Interviewer: The target is a bacterial DUF2442 domain-containing protein.

Target sequence: MIRRIQKFEALPELQLFVRFDDGKAVVYDVLDDVRDIPSYAPLETVPGLFAQVQLDQSRTCVFWNEDIDLPSDVIYDFGREVSDSTTSIES

Starting nanobody, numbered sequentially: QVQLQESGGGLVQAGGSLRLSCAASGNTSRLIALGWYRQAPGKEREFVAAIKINGKAKYADSVKGRFTISRDNAKNTVYLQMNSLKPEDTAVYYCASGNRLYWGQGTQVTVSS

The two are predicted to dock like this:
Amino acid sequence: MIRRIQKFEALPELQLFVRFDDGKAVVYDVLDDVRDIPSYAPLETVPGLFAQVQLDQSRTCVFWNEDIDLPSDVIYDFGREVSDSTTSIES
Amino acid sequence: QVQLQESGGGLVQAGGSLRLSCAASGNTSRLIALGWYRQAPGKEREFVAAIKINGKAKYADSVKGRFTISRDNAKNTVYLQMNSLKPEDTAVYYCASGNRLYWGQGTQVTVSS
Repeated sequence: MIRRIQKFEALPELQLFVRFDDGKAVVYDVLDDVRDIPSYAPLETVPGLFAQVQLDQSRTCVFWNEDIDLPSDVIYDFGREVSDSTTSIES
Repeated sequence: QVQLQESGGGLVQAGGSLRLSCAASGNTSRLIALGWYRQAPGKEREFVAAIKINGKAKYADSVKGRFTISRDNAKNTVYLQMNSLKPEDTAVYYCASGNRLYWGQGTQVTVSS
């Protein structure tokens, strides 16, 4: 089953909100990956890079550059599920 | 491009064990996670387990406590240790990468009662 991303948003502290076509929504902690994956370090050390996250054409991957990407299945499986109906943009 | 090759499937009695392997080759430098899926005849492919490069693992509820996924990053290989097998675990098991949509050809696991 292909998990396609319907909506995504960069949040403070290197988190991603992601909603999938099946209605599941998660908050995924990218900081955890930065701590463990050296090639992800620029997400923390380069100002503004994290906020420039993009979705690929098939909606199955988010990416920041050619060296840093994150598959939708990883976000789906390892993100913390949240309620989309009660998840507002938080300040 | 990534190639995935499963091995280790076979026939086993209920309560038995098998260990599956998935070797990744090709352009593997950006594989953050690998996982296992399974498909029984006439059913949709379902998630079994996945592991991130940092060792964090996720399991389907139906296999928790019985299956263990592990990764050897130096060999680009992921293992699925399957214990306490049940007839309902019978399926073709596929290794898959995340967003790269790469799948192995599958390995048959058959658990007889």

Designer: The structures and binding changes all come from a computational model, not from measurements.

Interviewer: Do the nanobody replacements Lys52→Val and Gly98→Arg leave binding intact?

Designer: No, they impair predicted binding. Lys52, in CDR2, hydrogen-bonds to target Tyr28, forms a salt bridge with Asp33 and rests against Phe78. Gly98, in CDR3, grazes target Pro71 and Asp73. The mutant has no reliable pose, and either replacement could be responsible.

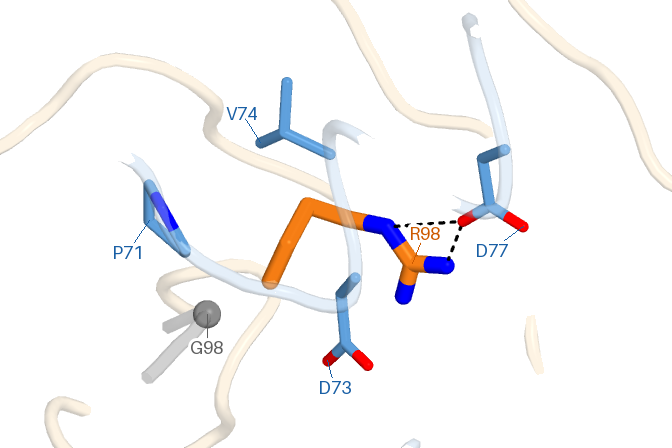
Gly98→Arg near target Pro71 and Asp73, with the old residue gray, the new orange and the target blue. The close-ups each come from a single predicted structure, whose polar contacts are dashed; the discussion ignores those that don't recur across predictions.

Interviewer: How does Lys52→Ile with Asn54→Lys compare with the parent, still our starting design?

Designer: It is predicted to bind more weakly, with no dependable placement. Isoleucine cannot make Lys52's polar bonds, and Asn54's hydrogen bond to target Asp36 is also at stake. Supplying a lysine nearby evidently doesn't compensate.

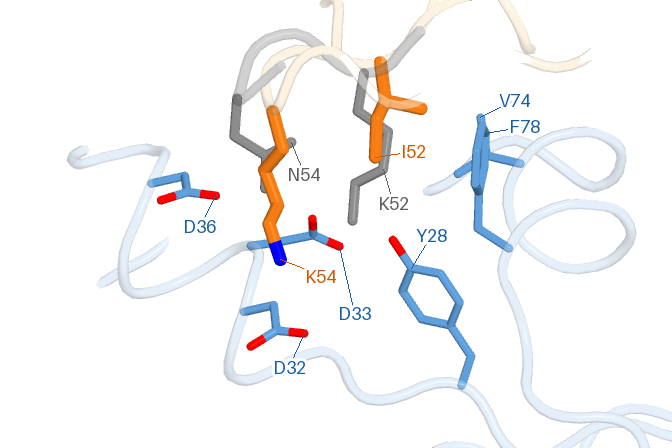
Lys52→Ile and Asn54→Lys near target Tyr28, Asp33 and Asp36.

Interviewer: Would Lys52→Met alone give me a better binder?

Designer: No, a worse one, by prediction, and its pose is uncertain. Methionine keeps lysine's long, flexible shape but lacks the amine, suggesting that this acidic patch needs the charge or the hydrogen bond.

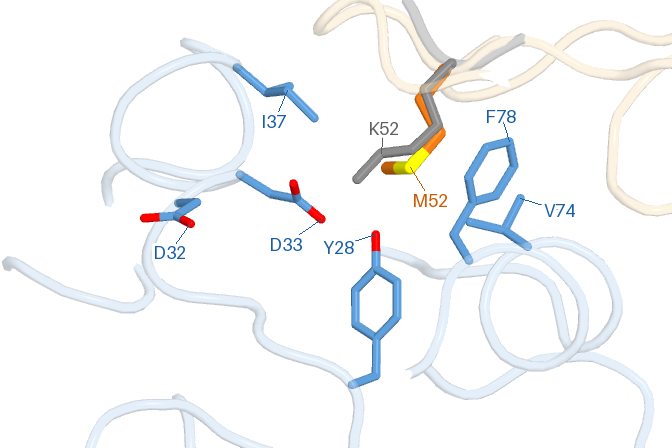
Lys52→Met near target Tyr28, Asp33 and Phe78.

Interviewer: True or false: combining Ile51→Gln, Lys52→Thr and Ala57→Ser weakens binding.

Designer: True, in the model, which finds no convincing pose. Ile51 and Ala57 only brush target Phe78. Threonine is polar but short and uncharged, so losing lysine is a plausible cause, though not isolated here.

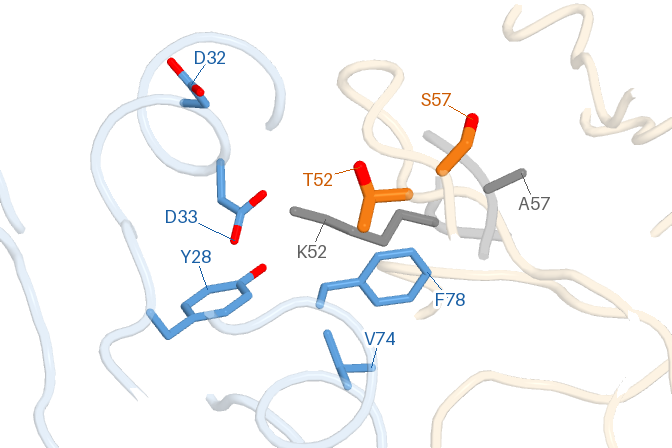
Lys52→Thr and Ala57→Ser near target Asp33 and Phe78.

Interviewer: What does Lys52→Gly do to binding?

Designer: Decline, as predicted. Glycine leaves no side chain to meet target Tyr28, Asp33 or Phe78, and the placement is again unreliable.

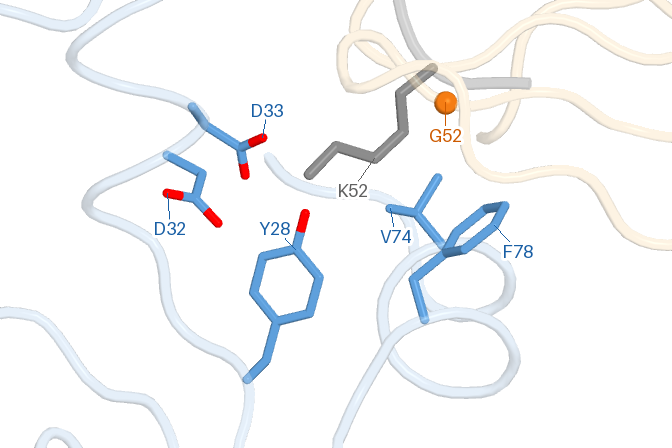
Lys52→Gly near target Tyr28, Asp33 and Phe78.

Interviewer: Would Ala50→Val raise or lower binding?

Designer: Neither; predicted binding is about the same. Both side chains lie against target Phe78, and the nanobody's Ile32 gains contact with target Asp33. The extra bulk brings no evident benefit, so alanine stays.

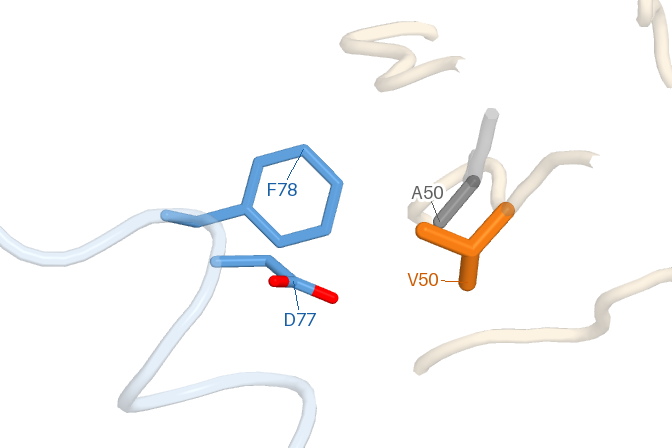
Ala50→Val beside target Asp77 and Phe78.

Interviewer: Does Ile32→Phe leave binding intact?

Designer: No, predicted binding suffers. Ile32, in CDR1, nestles against target Ile37 and Tyr40. Phenylalanine is also hydrophobic, but its ring may be too large there; without a trustworthy pose, that remains an inference.

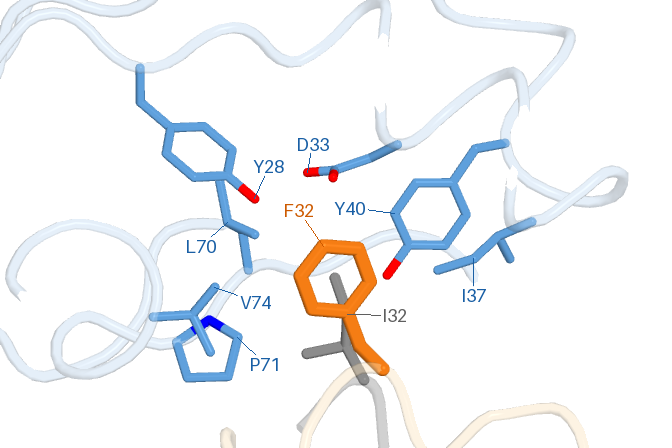
Ile32→Phe near target Ile37 and Tyr40.

Interviewer: How does Asn54→Thr with Lys58→Arg compare with the parent?

Designer: It is expected to bind about equally, so we keep neither. Threonine touches target Asp36 but loses asparagine's hydrogen bond. Arginine retains contact with target Asp77 and Phe78 and bonds to Asp77's backbone, but approaches the similarly charged Lys24. Gains and losses may cancel.

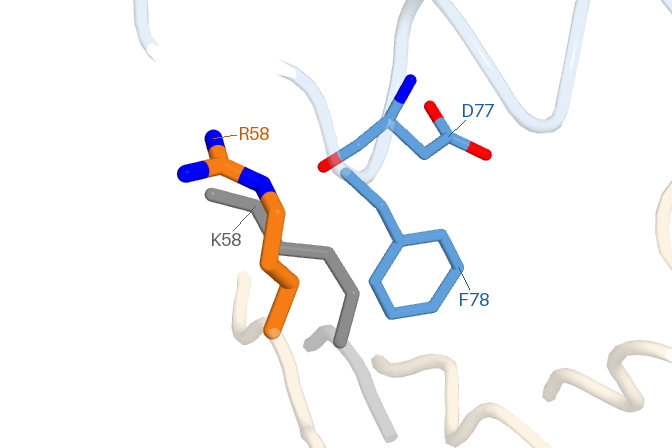
Lys58→Arg beside target Asp77 and Phe78.

Interviewer: Would Gly98→Ser give me a better binder?

Designer: Yes, a better predicted binder, and our new parent. Serine packs against target Pro71, which glycine only skims. The nanobody's Asn99 gains hydrogen bonds with target Asp73, and its Lys58 a salt bridge with target Asp77. A small side chain may help settle CDR3.

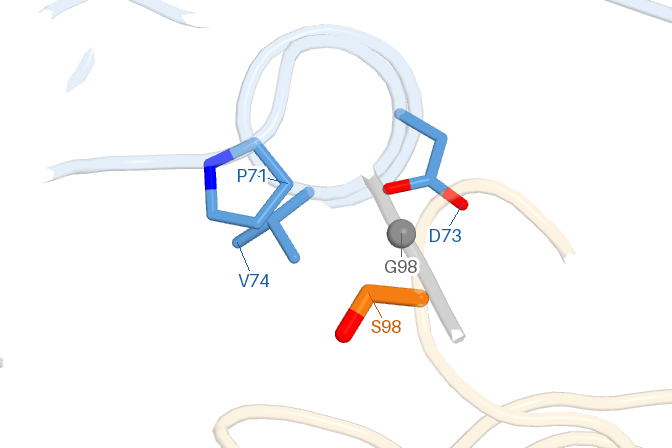
Gly98→Ser near target Pro71, Asp73 and Val74.

Interviewer: True or false: Ile32→Pro with Asn99→Gly binds less tightly than this parent.

Designer: False; it is predicted to bind more tightly, and both carry forward. Proline keeps isoleucine's contacts with target Ile37 and Val74, though not Leu70. Glycine sheds most of asparagine's contacts but keeps the backbone hydrogen bond to target Asp73.

Elsewhere, Lys52 gains a salt bridge with target Asp32 and Ala50 regains target Phe78, while the Lys58 bridge and Ser98 packing disappear. Altered loop shapes may seat the nanobody better, but neither replacement can take sole credit.

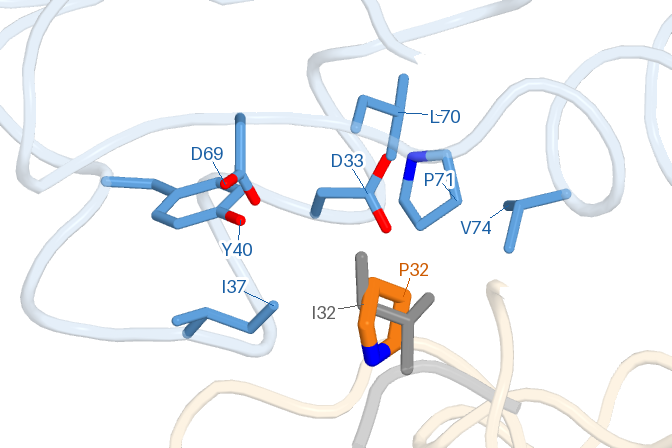
Ile32→Pro near target Ile37, Leu70 and Val74.

Interviewer: A verdict on Pro32→His, Ala33→Val and Ile53→Arg together?

Designer: Decline, and a large predicted one, with no credible pose. In the parent, Pro32 meets target Ile37 and Val74, Ala33 skirts Val74 and Phe78, and Ile53 leans on Asp36. Every replacement is bigger, so crowding is possible.

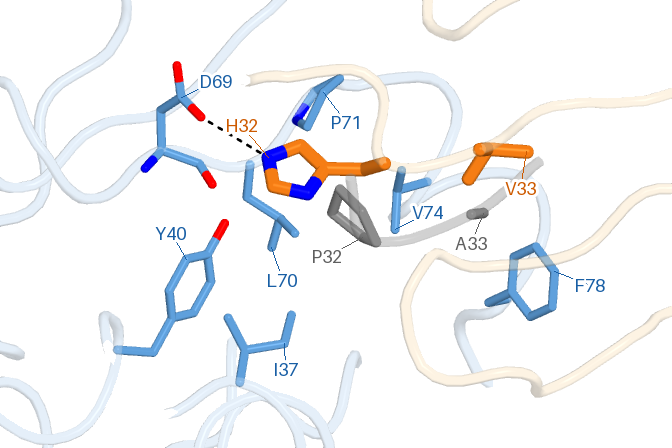
Pro32→His and Ala33→Val near target Ile37, Val74 and Phe78.

Interviewer: Would Arg30→Ser with Ala57→Thr raise or lower binding?

Designer: Lower it sharply, the model says. Arg30 in CDR1 hydrogen-bonds to the backbone of target Glu66 and Asp67, whereas serine merely grazes Ile37. The nanobody's Arg100 also loses target Met1. Position 57 stays marginal to the interface, making arginine's loss the likelier cause.

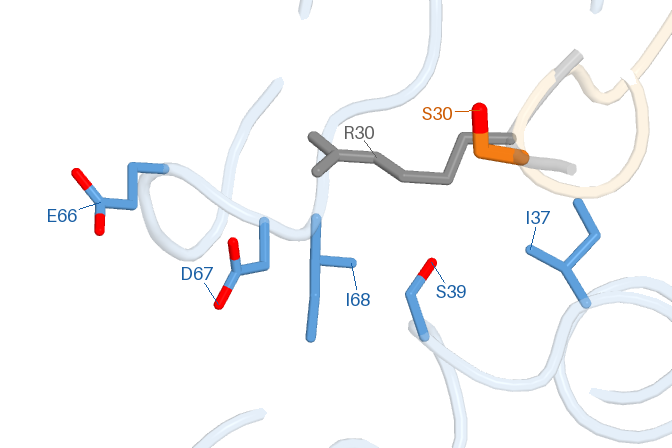
Arg30→Ser near target Ile37, Glu66 and Asp67.

Interviewer: Do Leu31→Ile, Lys56→Ser and Arg100→Asp leave binding intact?

Designer: Yes, they improve predicted binding, and this mutant becomes the parent. Neither residue at 31 makes steady contact. Ser56 keeps target Phe78 but gives up lysine's salt bridge with Asp32. Asp100 loses target Met1 and trades repulsion from Arg3 for repulsion from Asp73. The nanobody's Ile53 gains target Ile37, but overall the contacts don't explain the improvement.

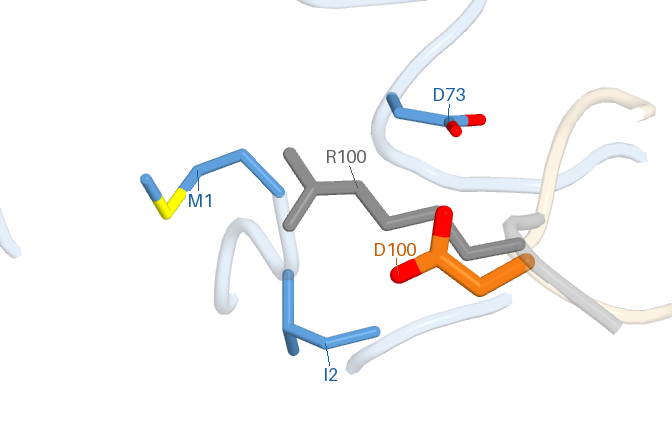
Arg100→Asp near target Met1, Ile2 and Asp73.

Interviewer: How does Lys52→Val with Ser98→Leu compare?

Designer: It is predicted to bind far more weakly, and has no reliable pose. Valine removes the bonds to target Tyr28 and Asp33, while leucine adds bulk where serine lightly touches target Pro71, Asp73 and Val74. Both could contribute.

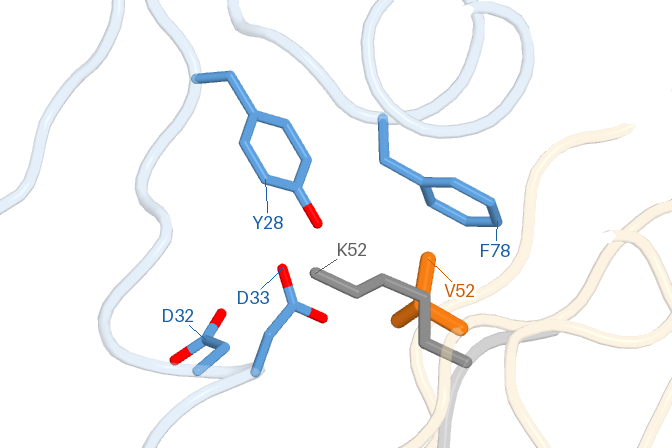
Lys52→Val, laid onto the parent's pose, near target Tyr28, Asp33 and Phe78.

Interviewer: Would Ser56→Gln with Lys58→Leu give me a better binder?

Designer: No, a worse predicted binder. Both positions still touch target Phe78, and leucine keeps Asp77 while removing the repulsion from Lys24. The contacts offer no clear explanation, although a positive charge may suit the neighborhood of Asp77.

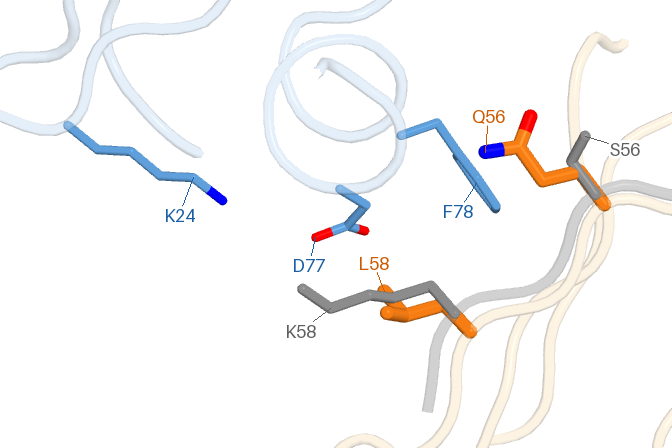
Ser56→Gln and Lys58→Leu near target Lys24, Asp77 and Phe78.

Interviewer: True or false: Asp100→Phe binds less tightly than the parent.

Designer: False; predicted binding tightens, and we keep it. Aspartate sits near the like charge of target Asp73. Phenylalanine removes that repulsion and packs against target Met1, Ile2 and Asp73, which apparently outweighs Arg30 losing its hydrogen bond to the target's Glu66 backbone.

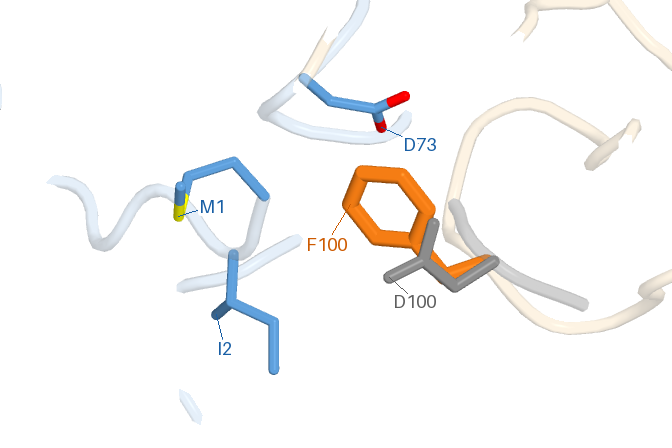
Asp100→Phe beside target Met1, Ile2 and Asp73.

Interviewer: A verdict on Ser29→Asn, Lys58→Arg and Phe100→Asn?

Designer: Decline, in the prediction. Position 29 still only brushes target Ile37, and Arg58 adds hydrogen bonds to the backbone of target Asp77 and Phe78. But Asn100 scarcely reaches target Met1 and Asp73, so losing the ring's packing is the likeliest cause.

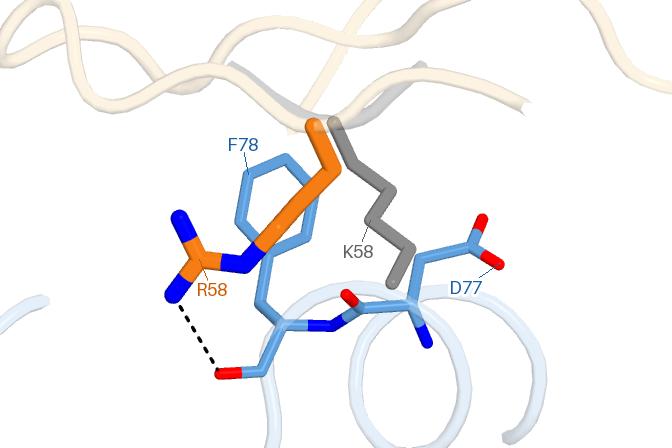
Lys58→Arg beside target Asp77 and Phe78.

Interviewer: Would Ala50→Val raise or lower binding in the current parent?

Designer: Lower it greatly, by prediction, despite being neutral earlier. Valine keeps target Phe78 and adds Asp77, so the contacts don't account for the drop. Perhaps this parent leaves less room; tolerance in one background need not transfer to another.

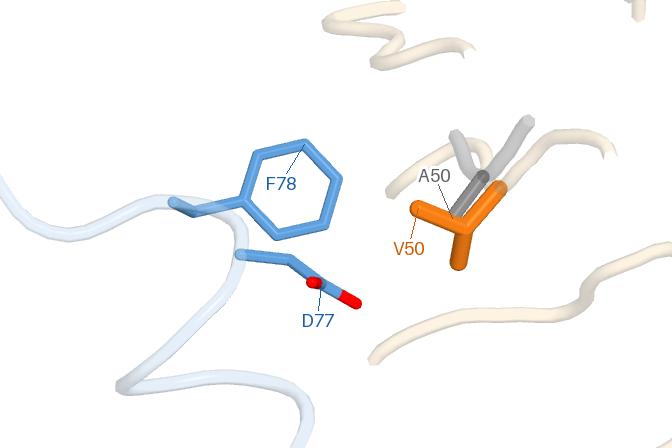
Ala50→Val beside target Asp77 and Phe78.

Interviewer: Does Ile51→Asp leave binding intact?

Designer: No, predicted binding is badly impaired, with no dependable pose. Ile51 hardly meets target Phe78, so lost contact explains little. Aspartate might disturb the base of CDR2 or be repelled by the acidic target surface.

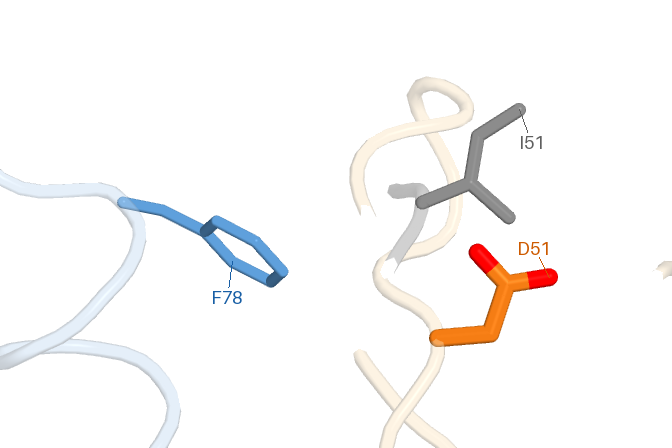
Ile51→Asp near target Phe78.

Interviewer: Which design is best overall?

Designer: The parent carrying Leu31→Ile, Ile32→Pro, Lys56→Ser, Gly98→Ser, Asn99→Gly and Arg100→Phe. It is predicted to bind far better than the start, with a confidently modelled interface.

Final sequence: QVQLQESGGGLVQAGGSLRLSCAASGNTSRIPALGWYRQAPGKEREFVAAIKINGSAKYADSVKGRFTISRDNAKNTVYLQMNSLKPEDTAVYYCASSGFLYWGQGTQVTVSS

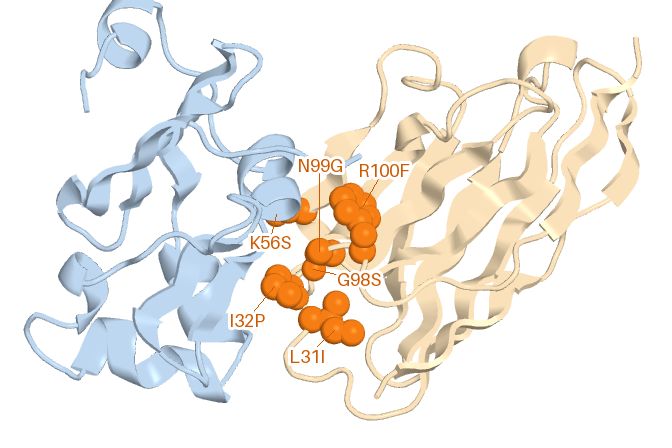
The whole final complex, with the target pale blue, the nanobody pale orange and changed side chains as orange spheres.

Interviewer: What does this target want from a binder?

Designer: The predictions favor positive side chains reaching its acidic patches: Lys52 for target Asp32, Asp33 and Tyr28, and Arg30 for target Asp67. They favor compact Pro32 against target Ile37, Leu70 and Val74, and a hydrophobic ring, Phe100, over target Met1 and Ile2. Small Ser98 and Gly99 suit CDR3, where the backbone bonds to target Asp73. Ala50, Ser56 and Lys58 surround target Phe78, supported by Phe47 on target Asp77 and Ile53 on target Asp36 and Ile37.

They argue against uncharged residues at 52, bulky rings at 32, aspartate at 51 and enlarging Ala50 in the final design. Large residues at 98 and shortening Arg30 also look risky, though those changes appear only alongside others.